# Design review: a minibinder against Streptomyces MazG

The target was the NTP pyrophosphohydrolase MazG putative catalytic core domain-containing protein from Streptomyces.

Target sequence: MTSRTEPATPPSAGPGPVEKDTWETIGRLARRFDAHDDARGLDQAEQWTLQVLKISEETGETSQAVIGARGTNPRKGDSHTWQDVHAEVADVIITGMVALARMRPDDAEQYLGRQLAAKAAKFLLAVSAADRPSPGETA

Starting binder: MSYRSSFSASFDLDKITLEDDRRLLAIDKMFREFLAAHGGNIEFSDKAEFERIVEEALGPLSDRNGNLIMGMFTIALAAQGKI

Computed backbone of the complex, before any changes:
């Protein structure tokens, strides 16, 4: 048994600290997908539909990984690990961000931020108000 | 070569054909019709029936097709409170 376990050193031109902006990377993926689908003559509705279907596809991957990690298929045993499940969840998130960036090329990040802030205000503010003692608010 | 076929199929543009994408659109349309024919009330056991319908119409399922169908059933069953 002599299989290599250490990955080959990639070219030094890989992404550096400057490319740690998550949304910049997502945008680059989105533009590559746009170009690929445009070149194949897909219209906008088809491209957006297919991108949303990729989210469904990754959800299916996640479901299969959970089934495999729990060992609930009696014929196969533990076919997956919880590490596999984490990877599939990450893929769902990435795919969803690409979908948003394709449908909102100018402001996907800001849009998601506003959506998150609104949901956090609704859920976290409501919880804080329930937990917050009233008398401490006086000068 | 791709290490995990489903992950690579989602992001490896060199291997995604227009025919594959047209099949996904067709499967999506077929699933919406299937769900409607069941009154929006499906069971996981209906997945095998749907897969046979797709295979009769479009030919053998690829790994991408199977993953999409699994995802669509997972989402629909969750929406019905069955999982």
């Amino acid at each position: 048994m002599t299989s290599r376990t250490e990955p080959a050193t990639p070219p030094s031109a890989g992404p550096g600290p400057v490319e740690k902006d998550t949304w910049e990377t997502i945008g680059r993926l989105a533009r590559r997908f746009d170009a690929h689908d445009d070149a194949r003559g897909l219209d906008q509705a088809e491209q957006w539909t297919l991108q949303v279907l990729k989210i469904s596809e990754e959800t299916g991957e996640t479901s299969q990984a959970v089934i495999g990690a729990r060992g609930t298929n009696p014929r196969k045993g533990d076919s997956h690990t919880w590490q596999d499940v984490h990877a599939e969840v990450a893929d769902v998130i990435i795919t969803g961000m690409v979908a948003l960036a394709r449908m909102r090329p100018d402001d996907a990040e800001q849009y998601l931020g506003r959506q998150l802030a609104a949901k956090a205000a609704k859920f976290l503010l409501a919880v804080s108000a329930a937990d917050r003692p009233s008398p401490g608010e006086t000068a | 070569m791709s290490y995990r076929s489903s992950f690579s199929a989602s992001f490896d543009l060199d291997k995604i054909t227009l025919e594959d994408d047209r099949r996904l659109l067709a499967i999506d349309k077929m699933f919406r019709e299937f769900l409607a024919a069941h009154g929006g009330n499906i069971e996981f056991s209906d997945k095998a029936e749907f897969e046979r319908i797709v295979e009769e119409a479009l030919g053998p399922l690829s790994d991408r097709n199977g993953n999409l169908i699994m995802g669509m059933f997972t989402i629909a069953l969750a929406a019905q409170g069955k999982i």

All structures and binding outcomes described here were computed, and none was measured in an experiment.

## 1. L24F

The binder's L24, in helix 2 and resting against target L50, became phenylalanine. The edit was predicted to boost binding, and this design became the incumbent. F24 lay against target L53 and E57, although binder R22 lost its salt bridge to target E46. The larger ring probably covered surface that leucine could not reach.

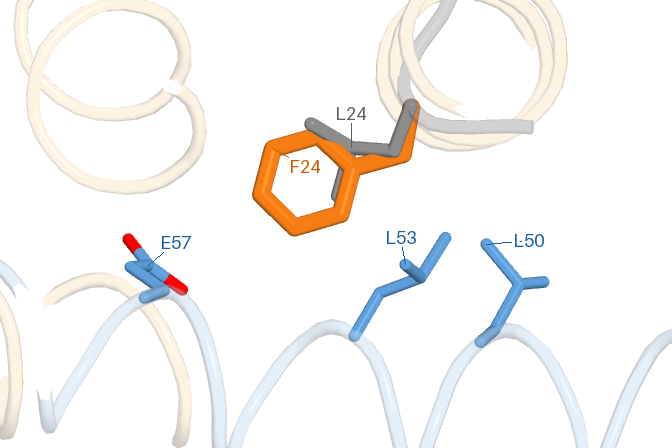
L24F, with the old side chain in gray, the new one in orange, and target L50, L53 and E57 in blue. Throughout, dashed lines are the polar contacts of just the one model drawn; the text goes by what most predictions agree on, which may be fewer bonds.

## 2. N67P

Proline replaced N67 in binder helix 4, which had hydrogen-bonded to target E61. Predicted binding diminished sharply, so the incumbent stayed. The binder could not be placed reliably, leaving no contacts to explain the result. Proline lacks a hydrogen-bond donor and restricts the backbone, which may have been costly in this particular sequence.

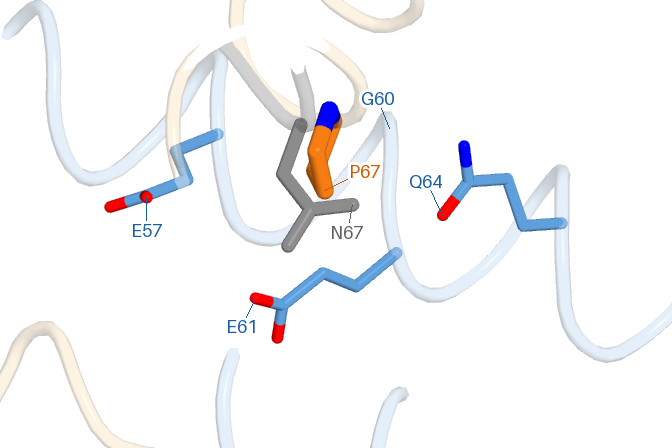
N67P beside target E57, G60, E61 and Q64.

## 3. L25H and L68Y

These edits replaced binder L25 in helix 2, which touched target T49 and L50, and L68 in helix 4, which touched target L53. The pair was predicted to diminish binding greatly and was dropped. No dependable bound structure emerged. Either ring may have fitted poorly where a leucine had been.

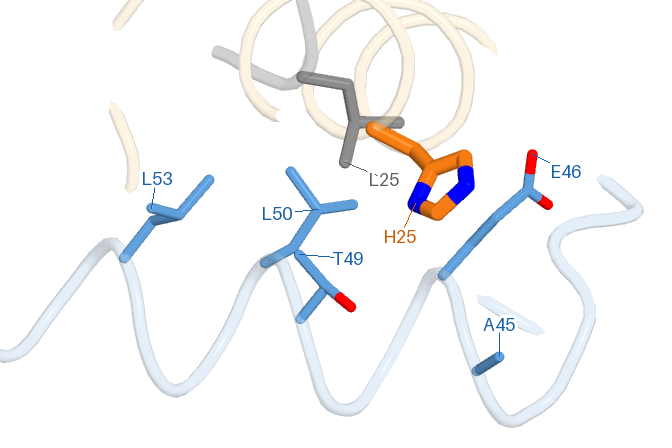
L25H overlaid on the incumbent's pose, with target A45, E46, T49, L50 and L53.

## 4. L13D, L18A and L25I

The binder's loop residue L13 had nestled against target R32, F33 and H36. In helix 2, L18 met target R40 and L42, and L25 met target T49 and L50. Replacing all three diminished predicted binding severely. I25 kept its partners, but D13 only grazed F33 and H36, and A18 scarcely reached R40. Lost hydrophobic contact at positions 13 and 18 was the likelier cause.

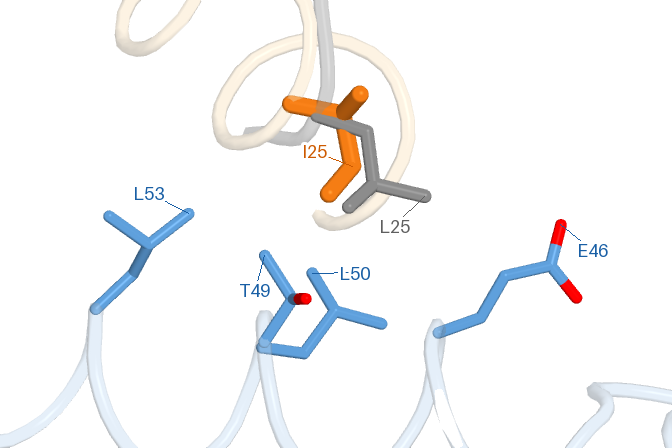
L25I near target E46, T49, L50 and L53.

## 5. S6Q, L68F and M72Q

Binder S6, in helix 1, had no regular partner, while in helix 4 L68 leaned on target L53 and M72 brushed target S56. The three edits were predicted to diminish binding heavily, and none was kept. The complex was too uncertain to interpret, though an aromatic ring at position 68 was again a suspect.

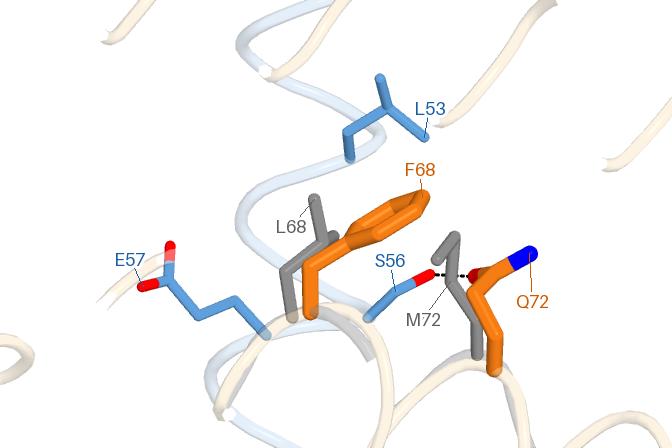
L68F and M72Q with target L53, S56 and E57.

## 6. I16E, D21Q and G66H

Binder loop residue I16 had skimmed target H36, R40 and K54. D21, in helix 2, touched target L50 and formed a salt bridge with R40, but sat near the target's negatively charged D37. G66, in helix 4, made no lasting contact. Together the edits were predicted to boost binding, and all three entered the incumbent.

E16 formed a salt bridge with K54 and a backbone hydrogen bond with R40. Q21 hydrogen-bonded to D37 and R40 and lay against R40 and L50, while H66 only grazed target Q64. The new charge pair and the relief of repulsion were both plausible causes, but neither was tested alone.

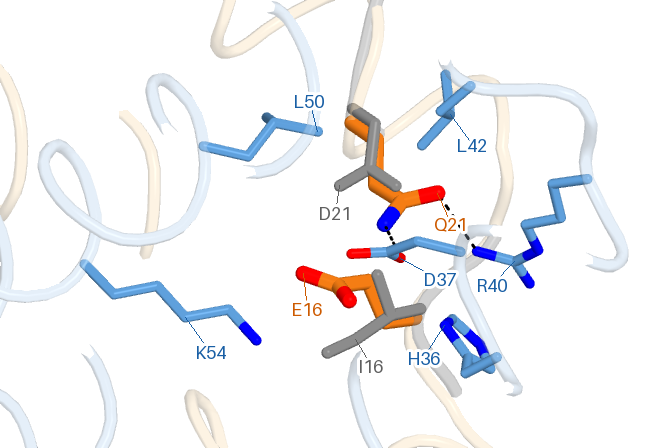
D21Q and I16E among target H36, D37, R40, L42, L50 and K54.

## 7. Y3N and L25N

Asparagine replaced both binder Y3, a loop residue with no stable partner, and L25, which lay across target E46, T49 and L50. Binding was predicted to diminish, and the incumbent stood. N3 remained unengaged, and N25 retained only L50, suggesting that a small polar side chain covered this patch less well.

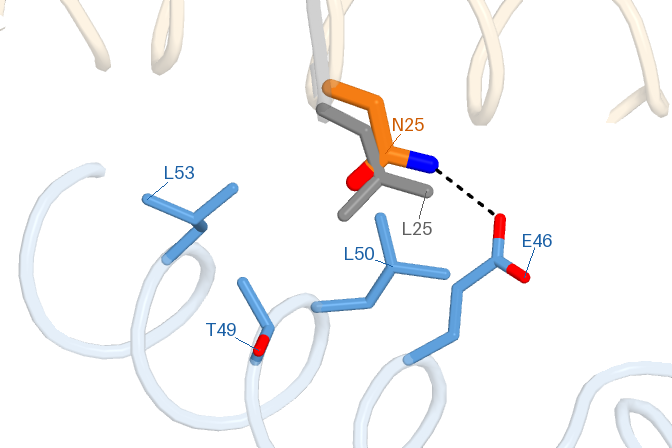
L25N facing target E46, T49, L50 and L53.

## 8. F24L and N67Y

Binder F24 had rested on target L53 and E57, and N67 had hydrogen-bonded to target E61 and Q64. Editing both diminished predicted binding. L24 returned to target L50, and Y67 touched E61 and Q64 without hydrogen bonds. Binder E16 also lost its salt bridge to target K54, and Q21 its packing against target R40. Either edit might have loosened the interface.

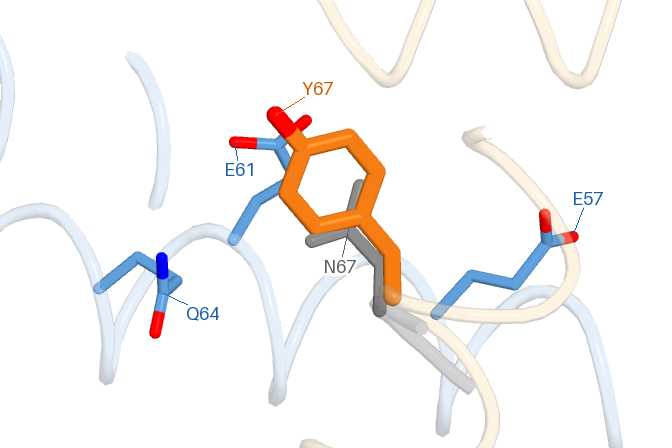
N67Y alongside target E57, E61 and Q64.

## 9. L13S, Q21L and I75S

Binder L13 had contacted target R32, F33 and H36, Q21 had hydrogen-bonded to target D37 and R40, and I75 in helix 4 had touched target S56. This design was predicted to diminish binding markedly. S13 merely brushed H36 and R40, and S75 had no consistent partner. L21 still touched target R40 and L50 but lacked the hydrogen bonds, and binder L18 no longer rested on R40. The losses probably added up.

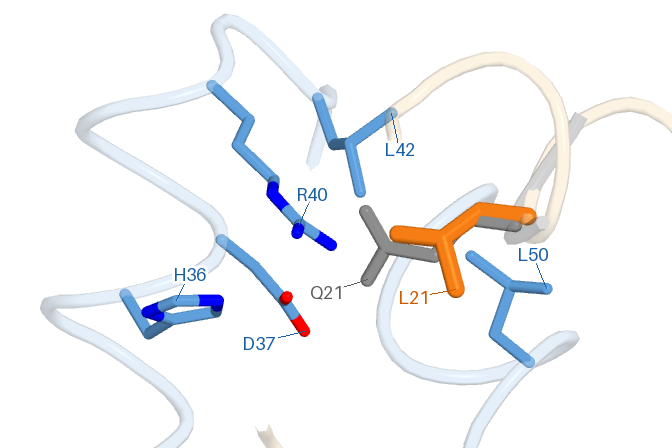
Q21L amid target H36, D37, R40, L42 and L50.

## 10. L25S and M72Q

Binder L25 had covered target E46, T49 and L50, whereas M72 only just reached target S56. With both edits, modelled binding diminished. Q72 gained hydrogen bonds to S56, and binder F24 reached target K54, but S25 made only faint contact with target L50 and L53. The gains apparently did not make up for the missing leucine.

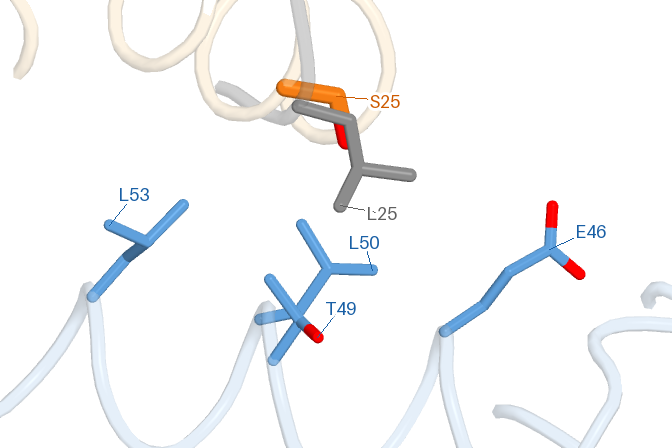
L25S opposite target E46, T49, L50 and L53.

## 11. F24L, L25M and D28N

All three edits fell in binder helix 2, where F24 met target L53 and E57, L25 met target E46, T49 and L50, and D28 met target L53. They were predicted to diminish binding steeply and were discarded. No trustworthy placement was found, perhaps because so much of one helix face changed at once.

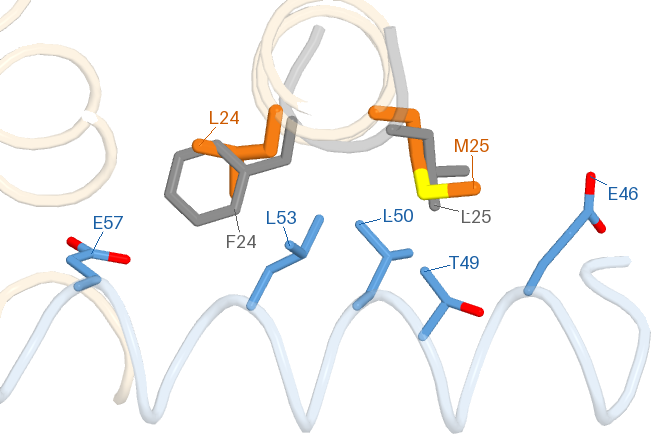
L25M and F24L with target E46, T49, L50, L53 and E57.

## 12. A9S and N67P

Binder A9, in helix 1, had no persistent contact, and N67 hydrogen-bonded to target E61 and Q64. The pair boosted predicted binding and was carried into the incumbent. S9 stayed unengaged, P67 settled against target E57 and E61, and binder Q21 lost its packing against target R40.

N67P alone had fared very badly in design 2, so its effect evidently depended on the surrounding sequence. A9S, the neighbouring H66, or the edits at 16 and 21 could have made the difference. The contacts did not reveal which.

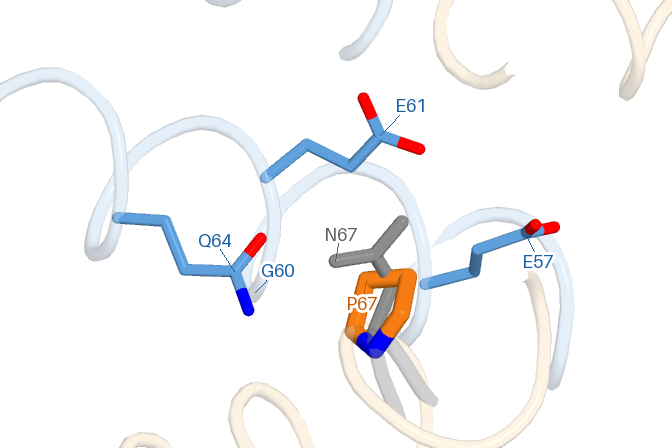
N67P next to target E57, G60, E61 and Q64.

## 13. S6Y, D28F and G71L

Bulkier residues replaced binder S6, which grazed target E61, D28, which touched target L53, and G71 in helix 4, which skimmed target S56, T59 and G60. Binding was predicted to diminish drastically. The bound arrangement was unreliable. Crowding was one possible cause, particularly where glycine had allowed a close approach.

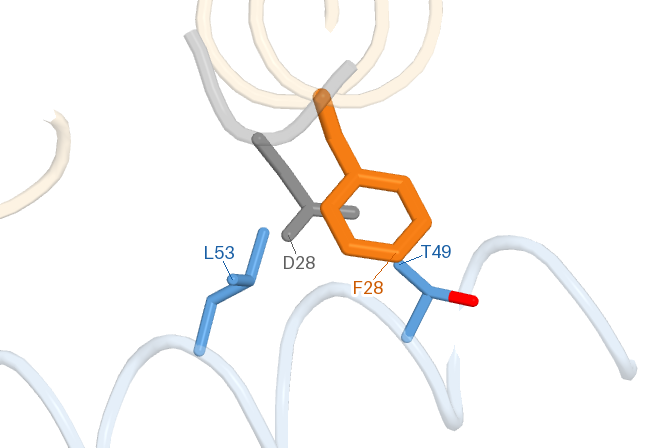
D28F near target T49 and L53.

## 14. S6N, T17Q and L68N

Binder S6 and loop residue T17 had lightly touched target E61 and R40, respectively, while L68 sat against target L53. The three amides greatly diminished computed binding. The binder had no well-defined position, so the loss of hydrophobic contact at 68 was only a tentative explanation.

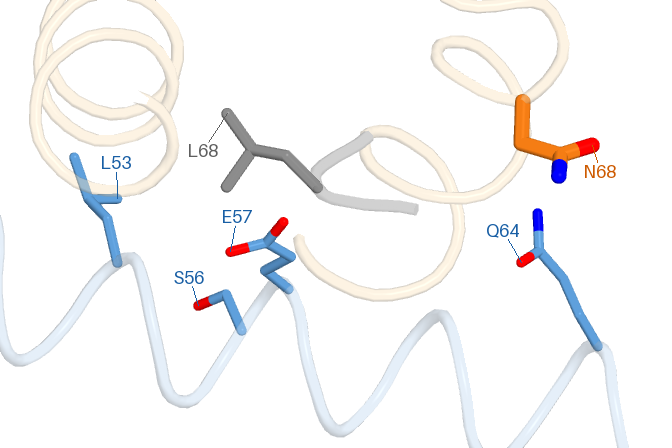
L68N overlaid on the incumbent's pose, with target L53, S56, E57 and Q64.

## 15. L68R

This design changed only binder L68, the neighbour of target L53. Arginine was predicted to diminish binding sharply, and leucine was kept. R68 left L53 for a salt bridge with target E57, while binder F24 lost E57 and picked up target L50. Binder S6 gained a hydrogen bond to target E88. The new polar contacts seemed a poor exchange for the leucine's fit.

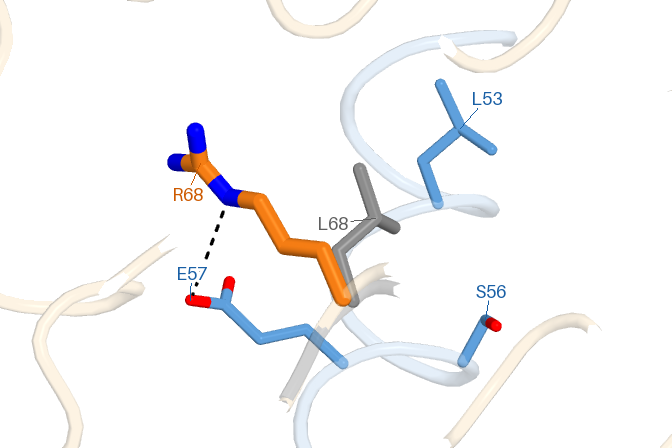
L68R beside target L53, S56 and E57.

## 16. F7R and L68Y

Binder F7, in helix 1, had lain against target A87 and E88, and L68 against target L53. Predicted binding was much diminished by the two edits. R7 formed a salt bridge with E88. Y68 spread over target L53, S56 and E57, while binder F24 lost L53 and E57. Tyrosine may have displaced F24, though removing the F7 ring could also have mattered.

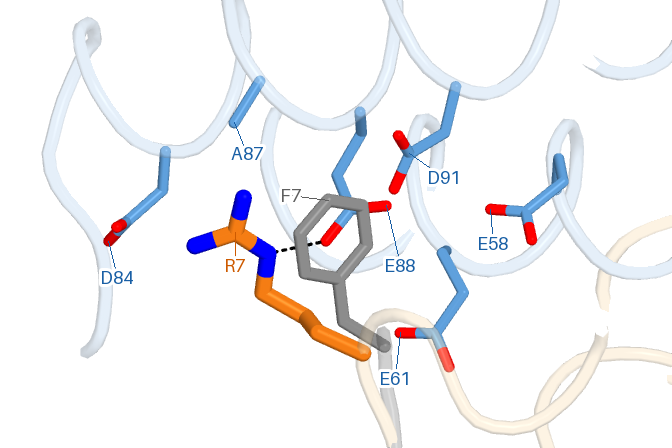
F7R among target E58, E61, D84, A87, E88 and D91.

## 17. S6Y, E16Y and M70Q

Binder S6 had brushed target E61, E16 had paired with target K54 despite the nearby D37, and M70 in helix 4 had covered target G60, S63 and Q64. The combination was predicted to diminish binding severely. Y6 found no stable partner, Y16 kept the backbone hydrogen bond to target R40 but met K54 without a salt bridge, and Q70 retained only G60. Binder T74 lost its hydrogen bond to S63. These losses probably outweighed new packing of binder F11 and Q21 against target L29 and R40, respectively.

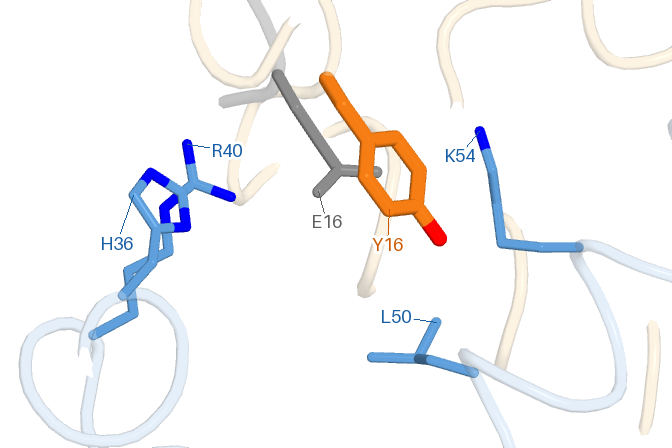
E16Y with target H36, R40, L50 and K54.

## 18. P67L

Leucine replaced binder P67, which sat against target E57 and E61. The edit diminished predicted binding and was not kept. L67 touched only E61, so in this background the compact proline ring, or the backbone shape it imposed, seemed to fit better.

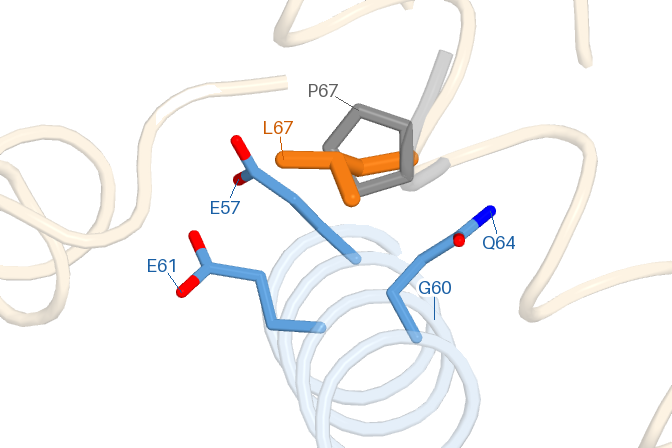
P67L facing target E57, G60, E61 and Q64.

## 19. F24W and M70H

Binder F24 had contacted target L53 and E57, and M70 had spanned target G60, S63 and Q64. The pair was predicted to diminish binding, leaving the incumbent in place. W24 kept its partners and added target K54, while H70 traded methionine's packing for a hydrogen bond to S63. Binder P67 and L68 gained contact with G60 and E57, respectively, but binder R64 lost its packing against E57 and T74 its bond to S63. Position 70 looked the likelier cause, though tryptophan was never tried alone.

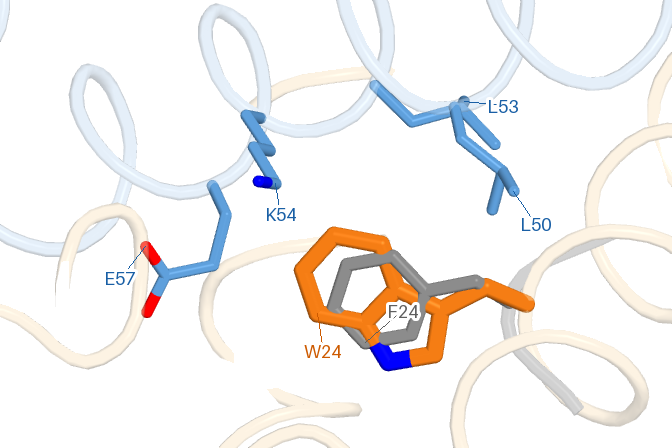
F24W alongside target L50, L53, K54 and E57.

## What the target wants from a binder

Design 12 was the best overall. Its accumulated edits, A9S, I16E, D21Q, L24F, G66H and N67P, were predicted to boost binding greatly over the start.

Final binder: MSYRSSFSSSFDLDKETLEDQRRFLAIDKMFREFLAAHGGNIEFSDKAEFERIVEEALGPLSDRNHPLIMGMFTIALAAQGKI

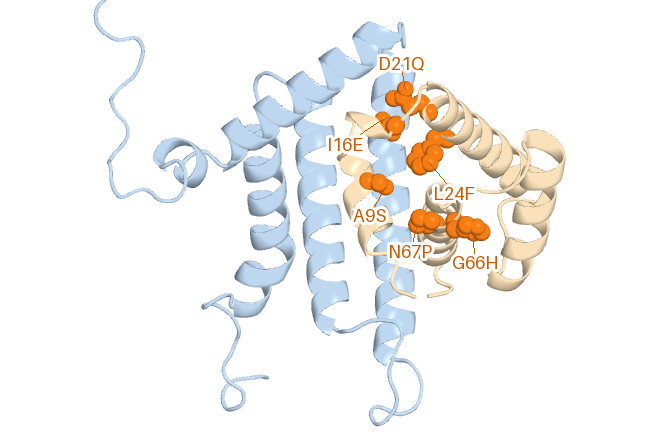
The final complex, with the target in pale blue, the binder in pale orange, and side chains that differ from the start as orange spheres.

The predictions favored a hydrophobic centre, with phenylalanine at binder position 24 and leucine at 68 against target L53, each supported by a single-edit comparison. Evidence from combined edits also favored leucine at 25 against target E46, T49 and L50, leucine at 13 against target R32, F33 and H36, and methionine at 70 across target G60, S63 and Q64. Binder F7, F11, L18 and I75 supplied further packing.

Around that centre, the favored design matched polar groups to the target: glutamate at 16 for target K54, and neutral glutamine at 21 for target D37 and R40, although these arrived together. Binder R22 and R64 paired with target E46 and E57, and binder S10 and T74 hydrogen-bonded to target E58 and S63. Proline at 67 was favored only in the later background.

The predictions argued against charged, polar or aromatic replacements for L68, small polar residues at 13 and 25, and giving up hydrophobic packing for a new salt bridge or hydrogen bond.